# Reading a Helical Interface: Redesigning a Minibinder for Ribosome-Binding Factor A

The residue to notice first on this target is Phe100, an aromatic side chain on a helix, open to a partner. Around it lie Leu54 and Phe32 in loops, Ile104 and Leu108 further along in helices, and charged neighbors such as Asp105 and Arg115. The target is bacterial ribosome-binding factor A, a protein that helps the small ribosomal subunit mature.

The binder is a 93-residue helical minibinder. In the starting design, Ile55, Val58 and Leu59 on its third helix met target Phe100, while Phe9 on the first helix and Trp89 on the fourth met target Phe32. Each new design below was built on the best design so far. Structures and outcomes alike were computed by a model, not measured, so whether any of these proteins really binds is unknown.

Target sequence: MTSRRPHRIGEQIQKEISSLLTRGVKDPRIGFVTITGVDMTPDLHLAKVYYTVLGDETSRRDTEKGLKKAVPFLRHELGRRIRLRYTPDLMFVFDSTLDFGERIDNLLKQAAATRSEDDPEASPTD

Starting binder sequence: SSRGAAEAFLELAAELSRKVERAQREGLPASEIRLDPDDPAVRELRERHPTPLEIVEVLFEQARRAFARGEADAYLDFLDEQMRQAREWLARQ

Backbone model:
Amino acid sequence: MTSRRPHRIGEQIQKEISSLLTRGVKDPRIGFVTITGVDMTPDLHLAKVYYTVLGDETSRRDTEKGLKKAVPFLRHELGRRIRLRYTPDLMFVFDSTLDFGERIDNLLKQAAATRSEDDPEASPTD
Amino acid sequence: SSRGAAEAFLELAAELSRKVERAQREGLPASEIRLDPDDPAVRELRERHPTPLEIVEVLFEQARRAFARGEADAYLDFLDEQMRQAREWLARQ
């Protein structure tokens, strides 16, 4: 059983990174990326951002290079959108096809659980 | 080619959405939510982008599983968001 606070911050990071990749980053190497999940370390210092790419192996390789180059920009923009004491490091991890299905399944289960929750600790400011 | 894959994804995702909604409305079994191998968008992915086709196949499988668990509405919300993101991405290319 994982803490709910890193999970909710991970969900927020997923939404913000997806938005930034779609609207903010203009690197032509980055194909169409779906963020399939974000795993936060308990201390909130690292966000593992899982993704997949619609495209061939060349598009996947180019996207990997573009995402790596974009990390400093994405981290900076994320810090402006999420009010944490300090912005977590970002690590992009490619999802294999087998892992992708499992992550979608977990995402759907988490969405159902989140709809039934009301947690006042979602954004610790102290 | 990333544009072609995203366009085919959008066509198949829209079809998937319609199949889930129809199965929900008509009380059809989850097995009716299946990929049509003769769909032009499926042929496009198969010929040019085998890896993206695998992704679409996973989306159909997850849709069937979500439908069987009574979670079709949550799945449709997820799919709608992915389609929205794909449309925005295409518009900026």

## 1. Glutamine in place of Phe9, lysine in place of Arg92

The first design carried glutamine in place of Phe9 and lysine in place of Arg92. Its predicted affinity for the target worsened, and the starting design was kept. Phe9 had rested on target Phe32 and Leu54. Arg92, near the end of the fourth helix, had hydrogen-bonded to the backbone of target Arg23. The model placed neither replacement with confidence. Glutamine's polar amide is probably a poor substitute for an aromatic ring beside Phe32 and Leu54, but the two substitutions were not separated.

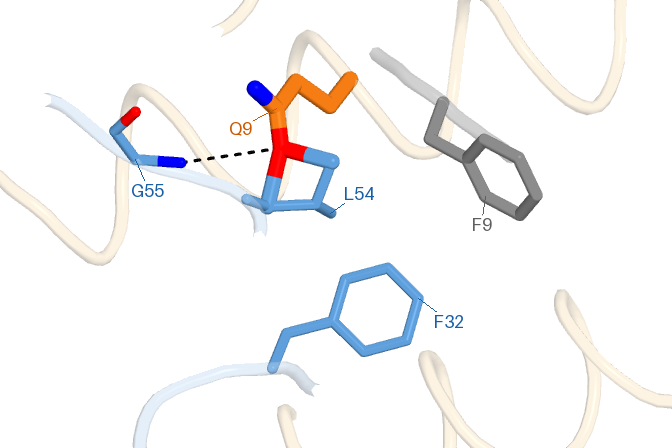
Glutamine in place of binder Phe9, near target Phe32, Leu54 and Gly55; the old side chain is gray, the new one orange and the target's residues blue. Throughout, dashed lines are the polar contacts of just the one model drawn; a bond that most other predictions lack is treated as absent in the text.

## 2. Leucine in place of Glu71, leucine in place of Gln85

The design with leucine in place of both Glu71 and Gln85, on the fourth helix, was predicted to be the stronger binder, and it became the best design so far. Gln85 had only brushed target Ser18, Thr22 and Phe32; Leu85 settled firmly against all three. Glu71 had no steady contact, and Leu71 gained just a light one with target Ala112. A nonpolar side chain likely suits the ring of Phe32 better than an amide does, though the pair shares the credit.

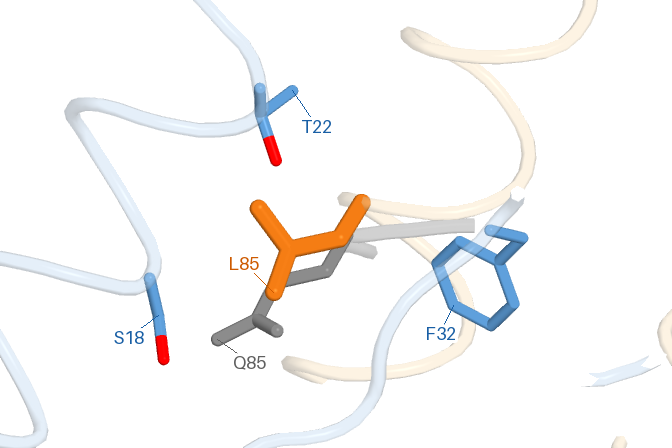
Leucine in place of binder Gln85, near target Ser18, Thr22 and Phe32.

## 3. Valine in place of Ala74, leucine in place of Tyr75

Against the target, the design with valine in place of Ala74 and leucine in place of Tyr75 was predicted to perform far better than the best design so far, and it took that place. Val74 pressed on target Leu108 and Ala112, where Ala74 had made only slight contact with Leu108 and Arg115. Tyr75 had lain against Leu108; Leu75 merely grazed it. Trp89 also lost its hydrogen bond to the backbone of target Gly31. Valine's extra bulk may fill space beside Leu108 that alanine left open, but its share of the gain was not isolated.

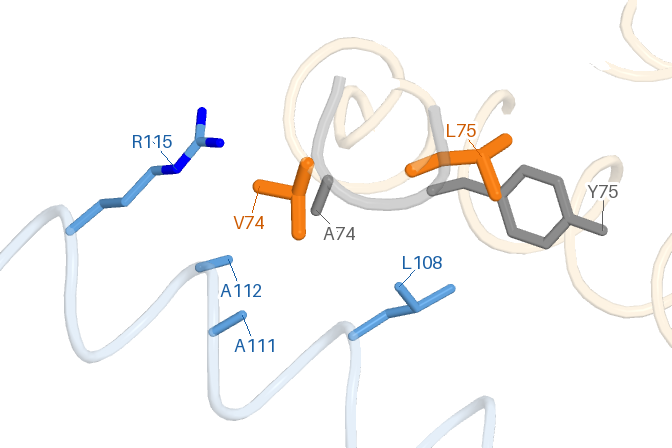
Valine in place of binder Ala74 and leucine in place of binder Tyr75, near target Leu108, Ala111, Ala112 and Arg115.

## 4. Glutamate in place of Arg69, alanine in place of Val74

Predicted binding after glutamate replaced Arg69 and alanine replaced Val74 remained comparable, so the best design so far was unchanged. Arg69, on the third helix, had formed a salt bridge with target Asp105; Glu69 set a negative charge near that same aspartate. Ala74 kept only light contacts with target Leu108, Ala111 and Ala112. Elsewhere, Leu75 moved onto Leu108 and Glu88 onto Arg23, while Gln62 lost Ile104. These new contacts may have offset the losses.

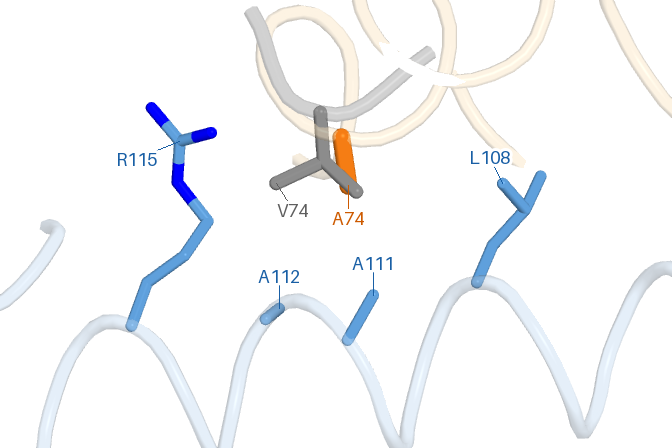
Alanine in place of binder Val74, near target Leu108, Ala111, Ala112 and Arg115.

## 5. Leucine in place of Thr51, methionine in place of Leu85

When introduced together, leucine in place of Thr51 and methionine in place of Leu85 were predicted to impair binding severely, and the design was set aside. Thr51, at the start of the third helix, had sat against target Leu54 and Gly55. Leu85 had covered Ser18, Thr22 and Phe32. Neither new side chain was placed reliably. Both are nonpolar, so greasiness alone evidently did not secure a good prediction, and the contacts do not show which one did the harm.

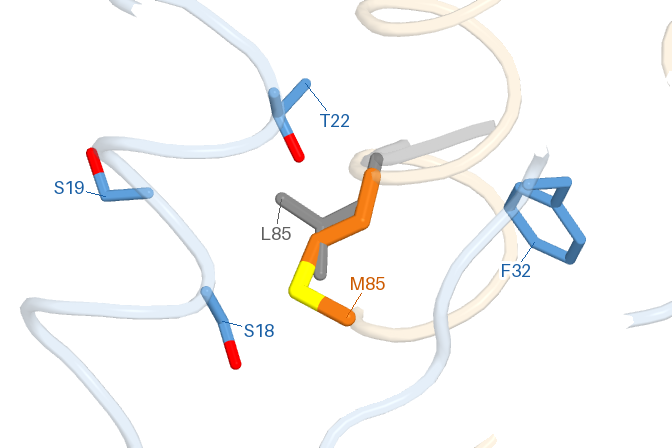
Methionine in place of binder Leu85, near target Ser18, Ser19, Thr22 and Phe32.

## 6. Valine in place of Ala66, lysine in place of Val74

The next design had valine in place of Ala66 and lysine in place of Val74. Its predicted affinity for the target worsened greatly, and it was not carried forward. Ala66 had touched target Leu108 lightly from the third helix, while Val74 had pressed on Leu108 and Ala112 from the fourth. Confidence in both positions was lost. A charged lysine is likely unwelcome against Leu108 and Ala112, though the bulkier residue at 66 could also have contributed.

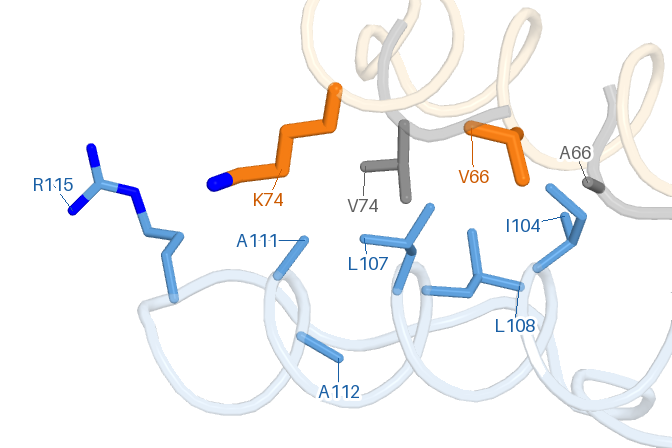
Lysine in place of binder Val74 and valine in place of binder Ala66, near target Ile104, Leu107, Leu108, Ala111, Ala112 and Arg115.

## 7. Glutamate in place of Leu59, alanine in place of Leu71

The design with glutamate in place of Leu59 and alanine in place of Leu71 was predicted to be much the weaker binder, and the best design so far stood. Leu59 had lain across target Phe100 and Ile104, in the middle of the third helix's contact surface. Leu71 had made only marginal contact with Lys109 and Ala112. The model gave no dependable position for either replacement. A negative charge facing two nonpolar side chains is the likelier problem, but this pairing cannot prove it.

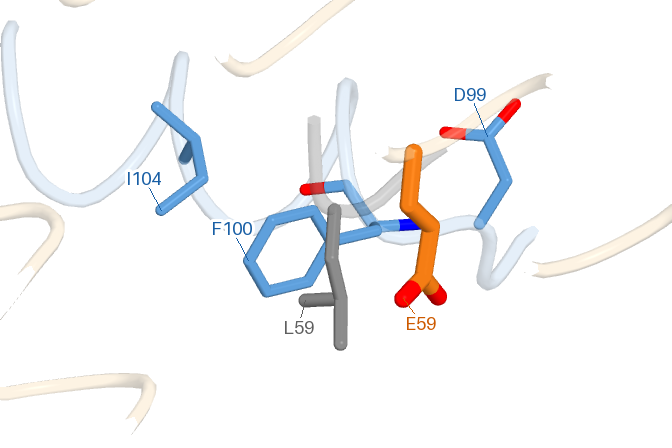
Glutamate in place of binder Leu59, near target Asp99, Phe100 and Ile104.

## 8. Aspartate in place of Glu54, glutamate in place of Ala66

Against the target, the design with aspartate in place of Glu54 and glutamate in place of Ala66 was predicted to perform far worse than the best design so far, which was retained. Glu54 had hydrogen-bonded to target Thr97; the shorter Asp54 only skimmed it. Ala66 had lightly met Leu108, whereas Glu66 brought its negative charge close to target Asp105. Ile55 gained a contact with Thr52. Repulsion between like charges at Asp105 may have contributed, alongside the weakened contact at Thr97.

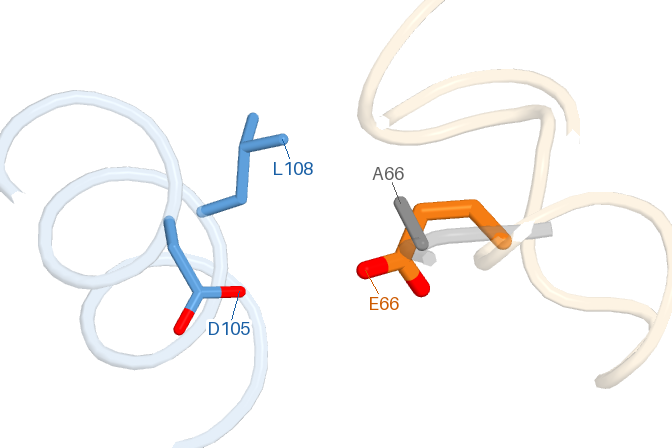
Glutamate in place of binder Ala66, near target Asp105 and Leu108.

## 9. Valine in place of Pro52, alanine in place of Leu59

Predicted binding after valine replaced Pro52 and alanine replaced Leu59 deteriorated sharply, and neither substitution was kept. Pro52 had rested on target Leu54, and Leu59 on Phe100 and Ile104. No trustworthy contacts remained at either site. Alanine is nonpolar but small, so it probably leaves Phe100 and Ile104 poorly covered; the effect of losing the proline cannot be told apart from this.

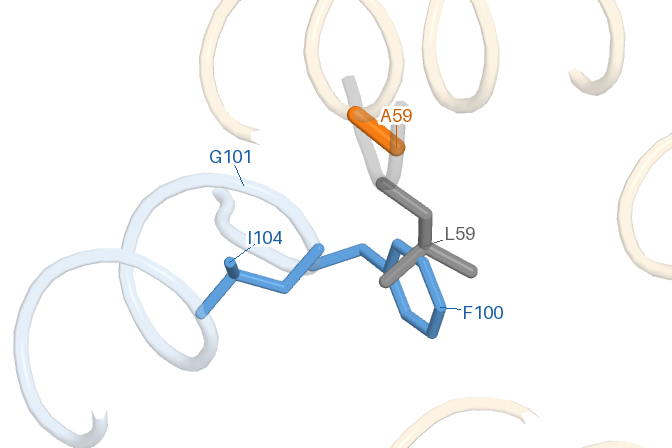
Alanine in place of binder Leu59, near target Phe100, Gly101 and Ile104.

## 10. Methionine in place of Phe9, tyrosine in place of Arg92

When introduced together, methionine in place of Phe9 and tyrosine in place of Arg92 were predicted to impair binding, and the best design so far was retained. Met9 kept target Leu54 but lost Phe32. Arg92 had hydrogen-bonded to the backbone of Thr22 and lain along Arg23; Tyr92 lost that bond while touching Arg23 and Lys26. Ala6 gained Phe32 and Trp89 gained Thr22, but Leu85 let go of Phe32. The lost backbone hydrogen bond may have mattered, as may the missing aromatic ring at position 9.

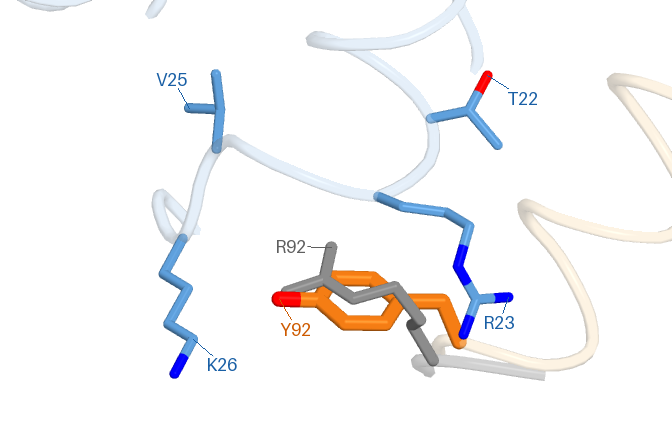
Tyrosine in place of binder Arg92, near target Thr22, Arg23, Val25 and Lys26.

## 11. Methionine in place of Phe9, threonine in place of Val74

This design again placed methionine at Phe9, now with threonine in place of Val74. Its predicted affinity for the target worsened greatly, and it went no further. The original residues had covered Phe32 and Leu54 on one side of the site, and Leu108 and Ala112 on the other. Neither replacement was placed with confidence. Threonine is close to valine in size but carries a polar hydroxyl, which may fit poorly against Leu108.

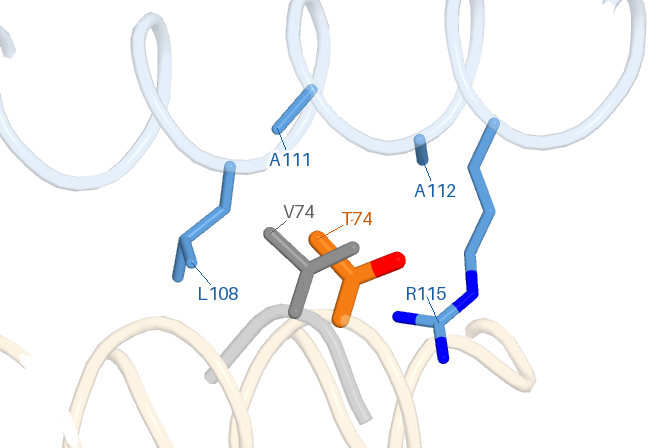
Threonine in place of binder Val74, near target Leu108, Ala111, Ala112 and Arg115.

## 12. Lysine in place of Gln62, alanine in place of Val74

The design with lysine in place of Gln62 and alanine in place of Val74 was predicted to be far the weaker binder, so it was dropped. Lys62 kept Gln62's contacts with target Gly101 and Ile104 and added a salt bridge with Asp105. Arg69, however, lost its own salt bridge with that aspartate, and Ala74 only lightly touched Leu108 and Ala111. One charge pair seems to have been exchanged for another, which does not by itself explain so large a drop.

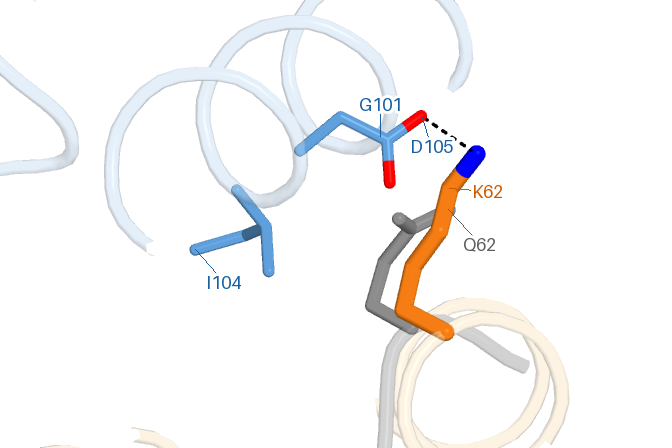
Lysine in place of binder Gln62, near target Gly101, Ile104 and Asp105.

## 13. Glutamine in place of Glu54, alanine in place of Leu85

Against the target, the design with glutamine in place of Glu54 and alanine in place of Leu85 was predicted to perform far worse than the best design so far, which remained in place. Glu54 had been hydrogen-bonded to Thr97, and Leu85 had covered Ser18, Thr22 and Phe32. Both contacts became uncertain. Alanine is probably too small to cover Phe32 as leucine did, although the change at 54 was made at the same time.

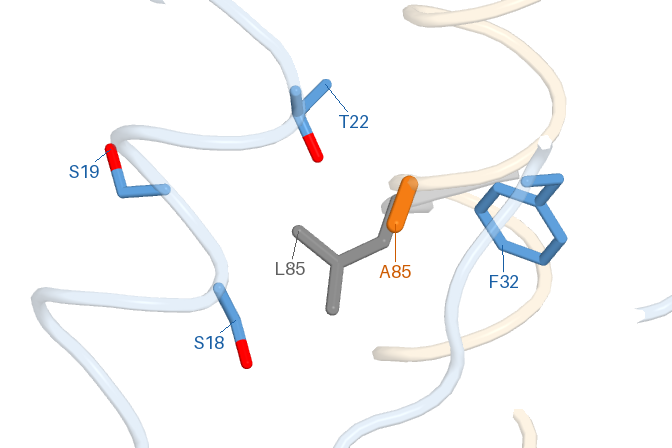
Alanine in place of binder Leu85, near target Ser18, Ser19, Thr22 and Phe32.

## 14. Serine in place of Glu54, glutamate in place of Asp77

Predicted binding after serine replaced Glu54 and glutamate replaced Asp77 remained comparable, and the best design so far was unchanged. Ser54 made only faint contact with target Thr97, without the earlier hydrogen bond. Asp77 had formed a salt bridge with target Arg115, and Glu77 found no steady partner despite carrying the same charge. The contacts alone would suggest a loss, so they do not account for this result.

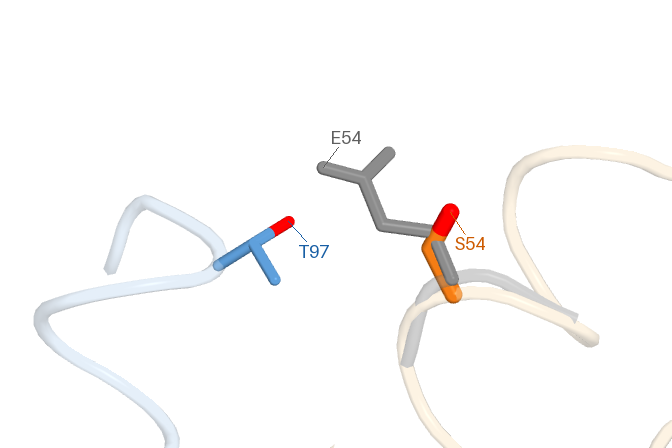
Serine in place of binder Glu54, near target Thr97.

## 15. Phenylalanine in place of Leu85, aspartate in place of Ala86

When introduced together, phenylalanine in place of Leu85 and aspartate in place of Ala86 were predicted to impair binding greatly, and the design was rejected. Leu85 had covered Ser18, Thr22 and Phe32, while its neighbor Ala86 had also rested on Phe32. Neither new residue could be placed reliably. A charged aspartate is likely a poor companion for Phe32, and the larger ring at 85 may not fit either.

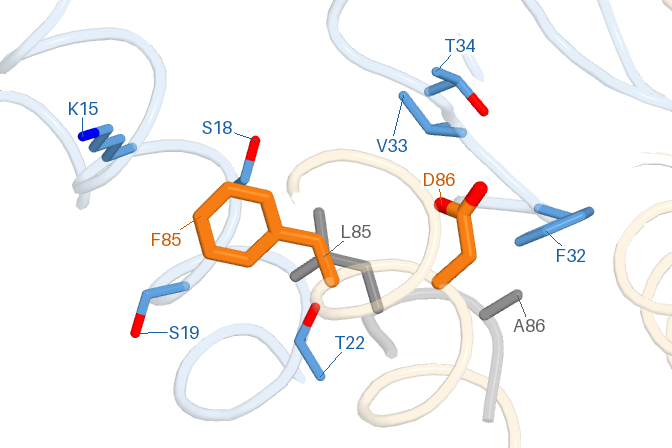
Phenylalanine in place of binder Leu85 and aspartate in place of binder Ala86, near target Lys15, Ser18, Ser19, Thr22, Phe32, Val33 and Thr34.

## 16. Arginine in place of Thr51, lysine in place of Arg65

The next design had arginine in place of Thr51 and lysine in place of Arg65. Its predicted affinity for the target improved, and it became the best design so far. Arg51 kept Thr51's contacts with Leu54 and Gly55 and added hydrogen bonds to Thr52, Thr97 and the backbone of Val53. Arg65 had only skimmed Asp105, and Lys65 made no steady contact. Trp89 also gained Thr22. Arginine's long, polar side chain plausibly explains the new bonds, though the pair was tested together.

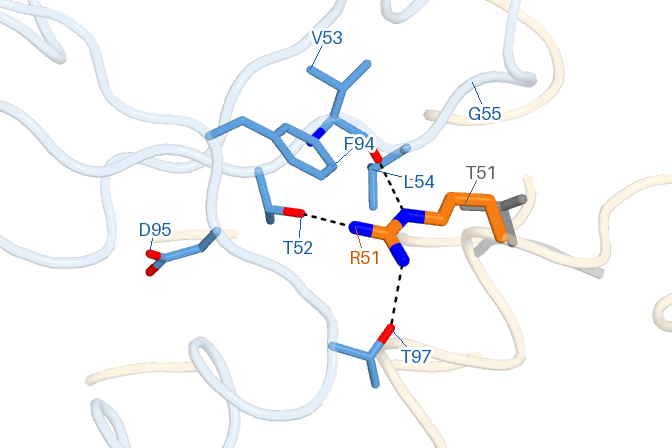
Arginine in place of binder Thr51, near target Thr52, Val53, Leu54, Gly55, Phe94, Asp95 and Thr97.

## The overall best design

The last design above was the overall best, predicted to be far better than the start. It combines Arg51, Lys65, Leu71, Val74, Leu75 and Leu85.

Final binder sequence: SSRGAAEAFLELAAELSRKVERAQREGLPASEIRLDPDDPAVRELRERHPRPLEIVEVLFEQARKAFARGLADVLLDFLDEQMRLAREWLARQ

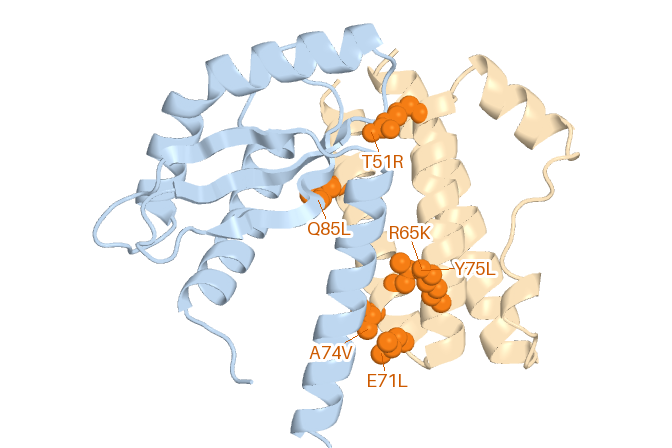
The whole final complex, with the target in pale blue, the binder in pale orange and the side chains that differ from the start shown as orange spheres.

## What this target wants from a binder

The predictions favor a nonpolar core flanked by selective polar contacts. On the third helix, Ile55, Val58 and Leu59 cover target Phe100. Both replacements of Leu59, one charged and one small, came in designs that fell sharply, so a full-sized nonpolar side chain is the safer choice there. Phe9 suits Phe32 and Leu54; no design that replaced it held up, though each carried a second substitution.

On the fourth helix, leucine is favored at position 85, beside Phe32. Methionine, alanine and phenylalanine all appeared in much weaker designs, so size and shape seem to matter as well as greasiness. Valine is a good choice at 74, against Leu107, Leu108 and Ala111. Alanine there was tolerated in one pairing but not in another, while the designs with lysine or threonine fared badly. Position 66 is best left small and uncharged, and Ala86 is best kept away from negative charge.

At the edges, arginine at 51 is favored for its hydrogen bonds around Val53 and Thr97, and Arg92 for its bond to the backbone near Arg23. Not every polar contact is essential: designs that lost the salt bridge from Arg69 or the hydrogen bond from Glu54 could still hold level. Adding charge near Asp105 deserves caution even when it is positive, as lysine at 62 showed. Because the substitutions came in pairs, these are preferences to test singly, not settled rules.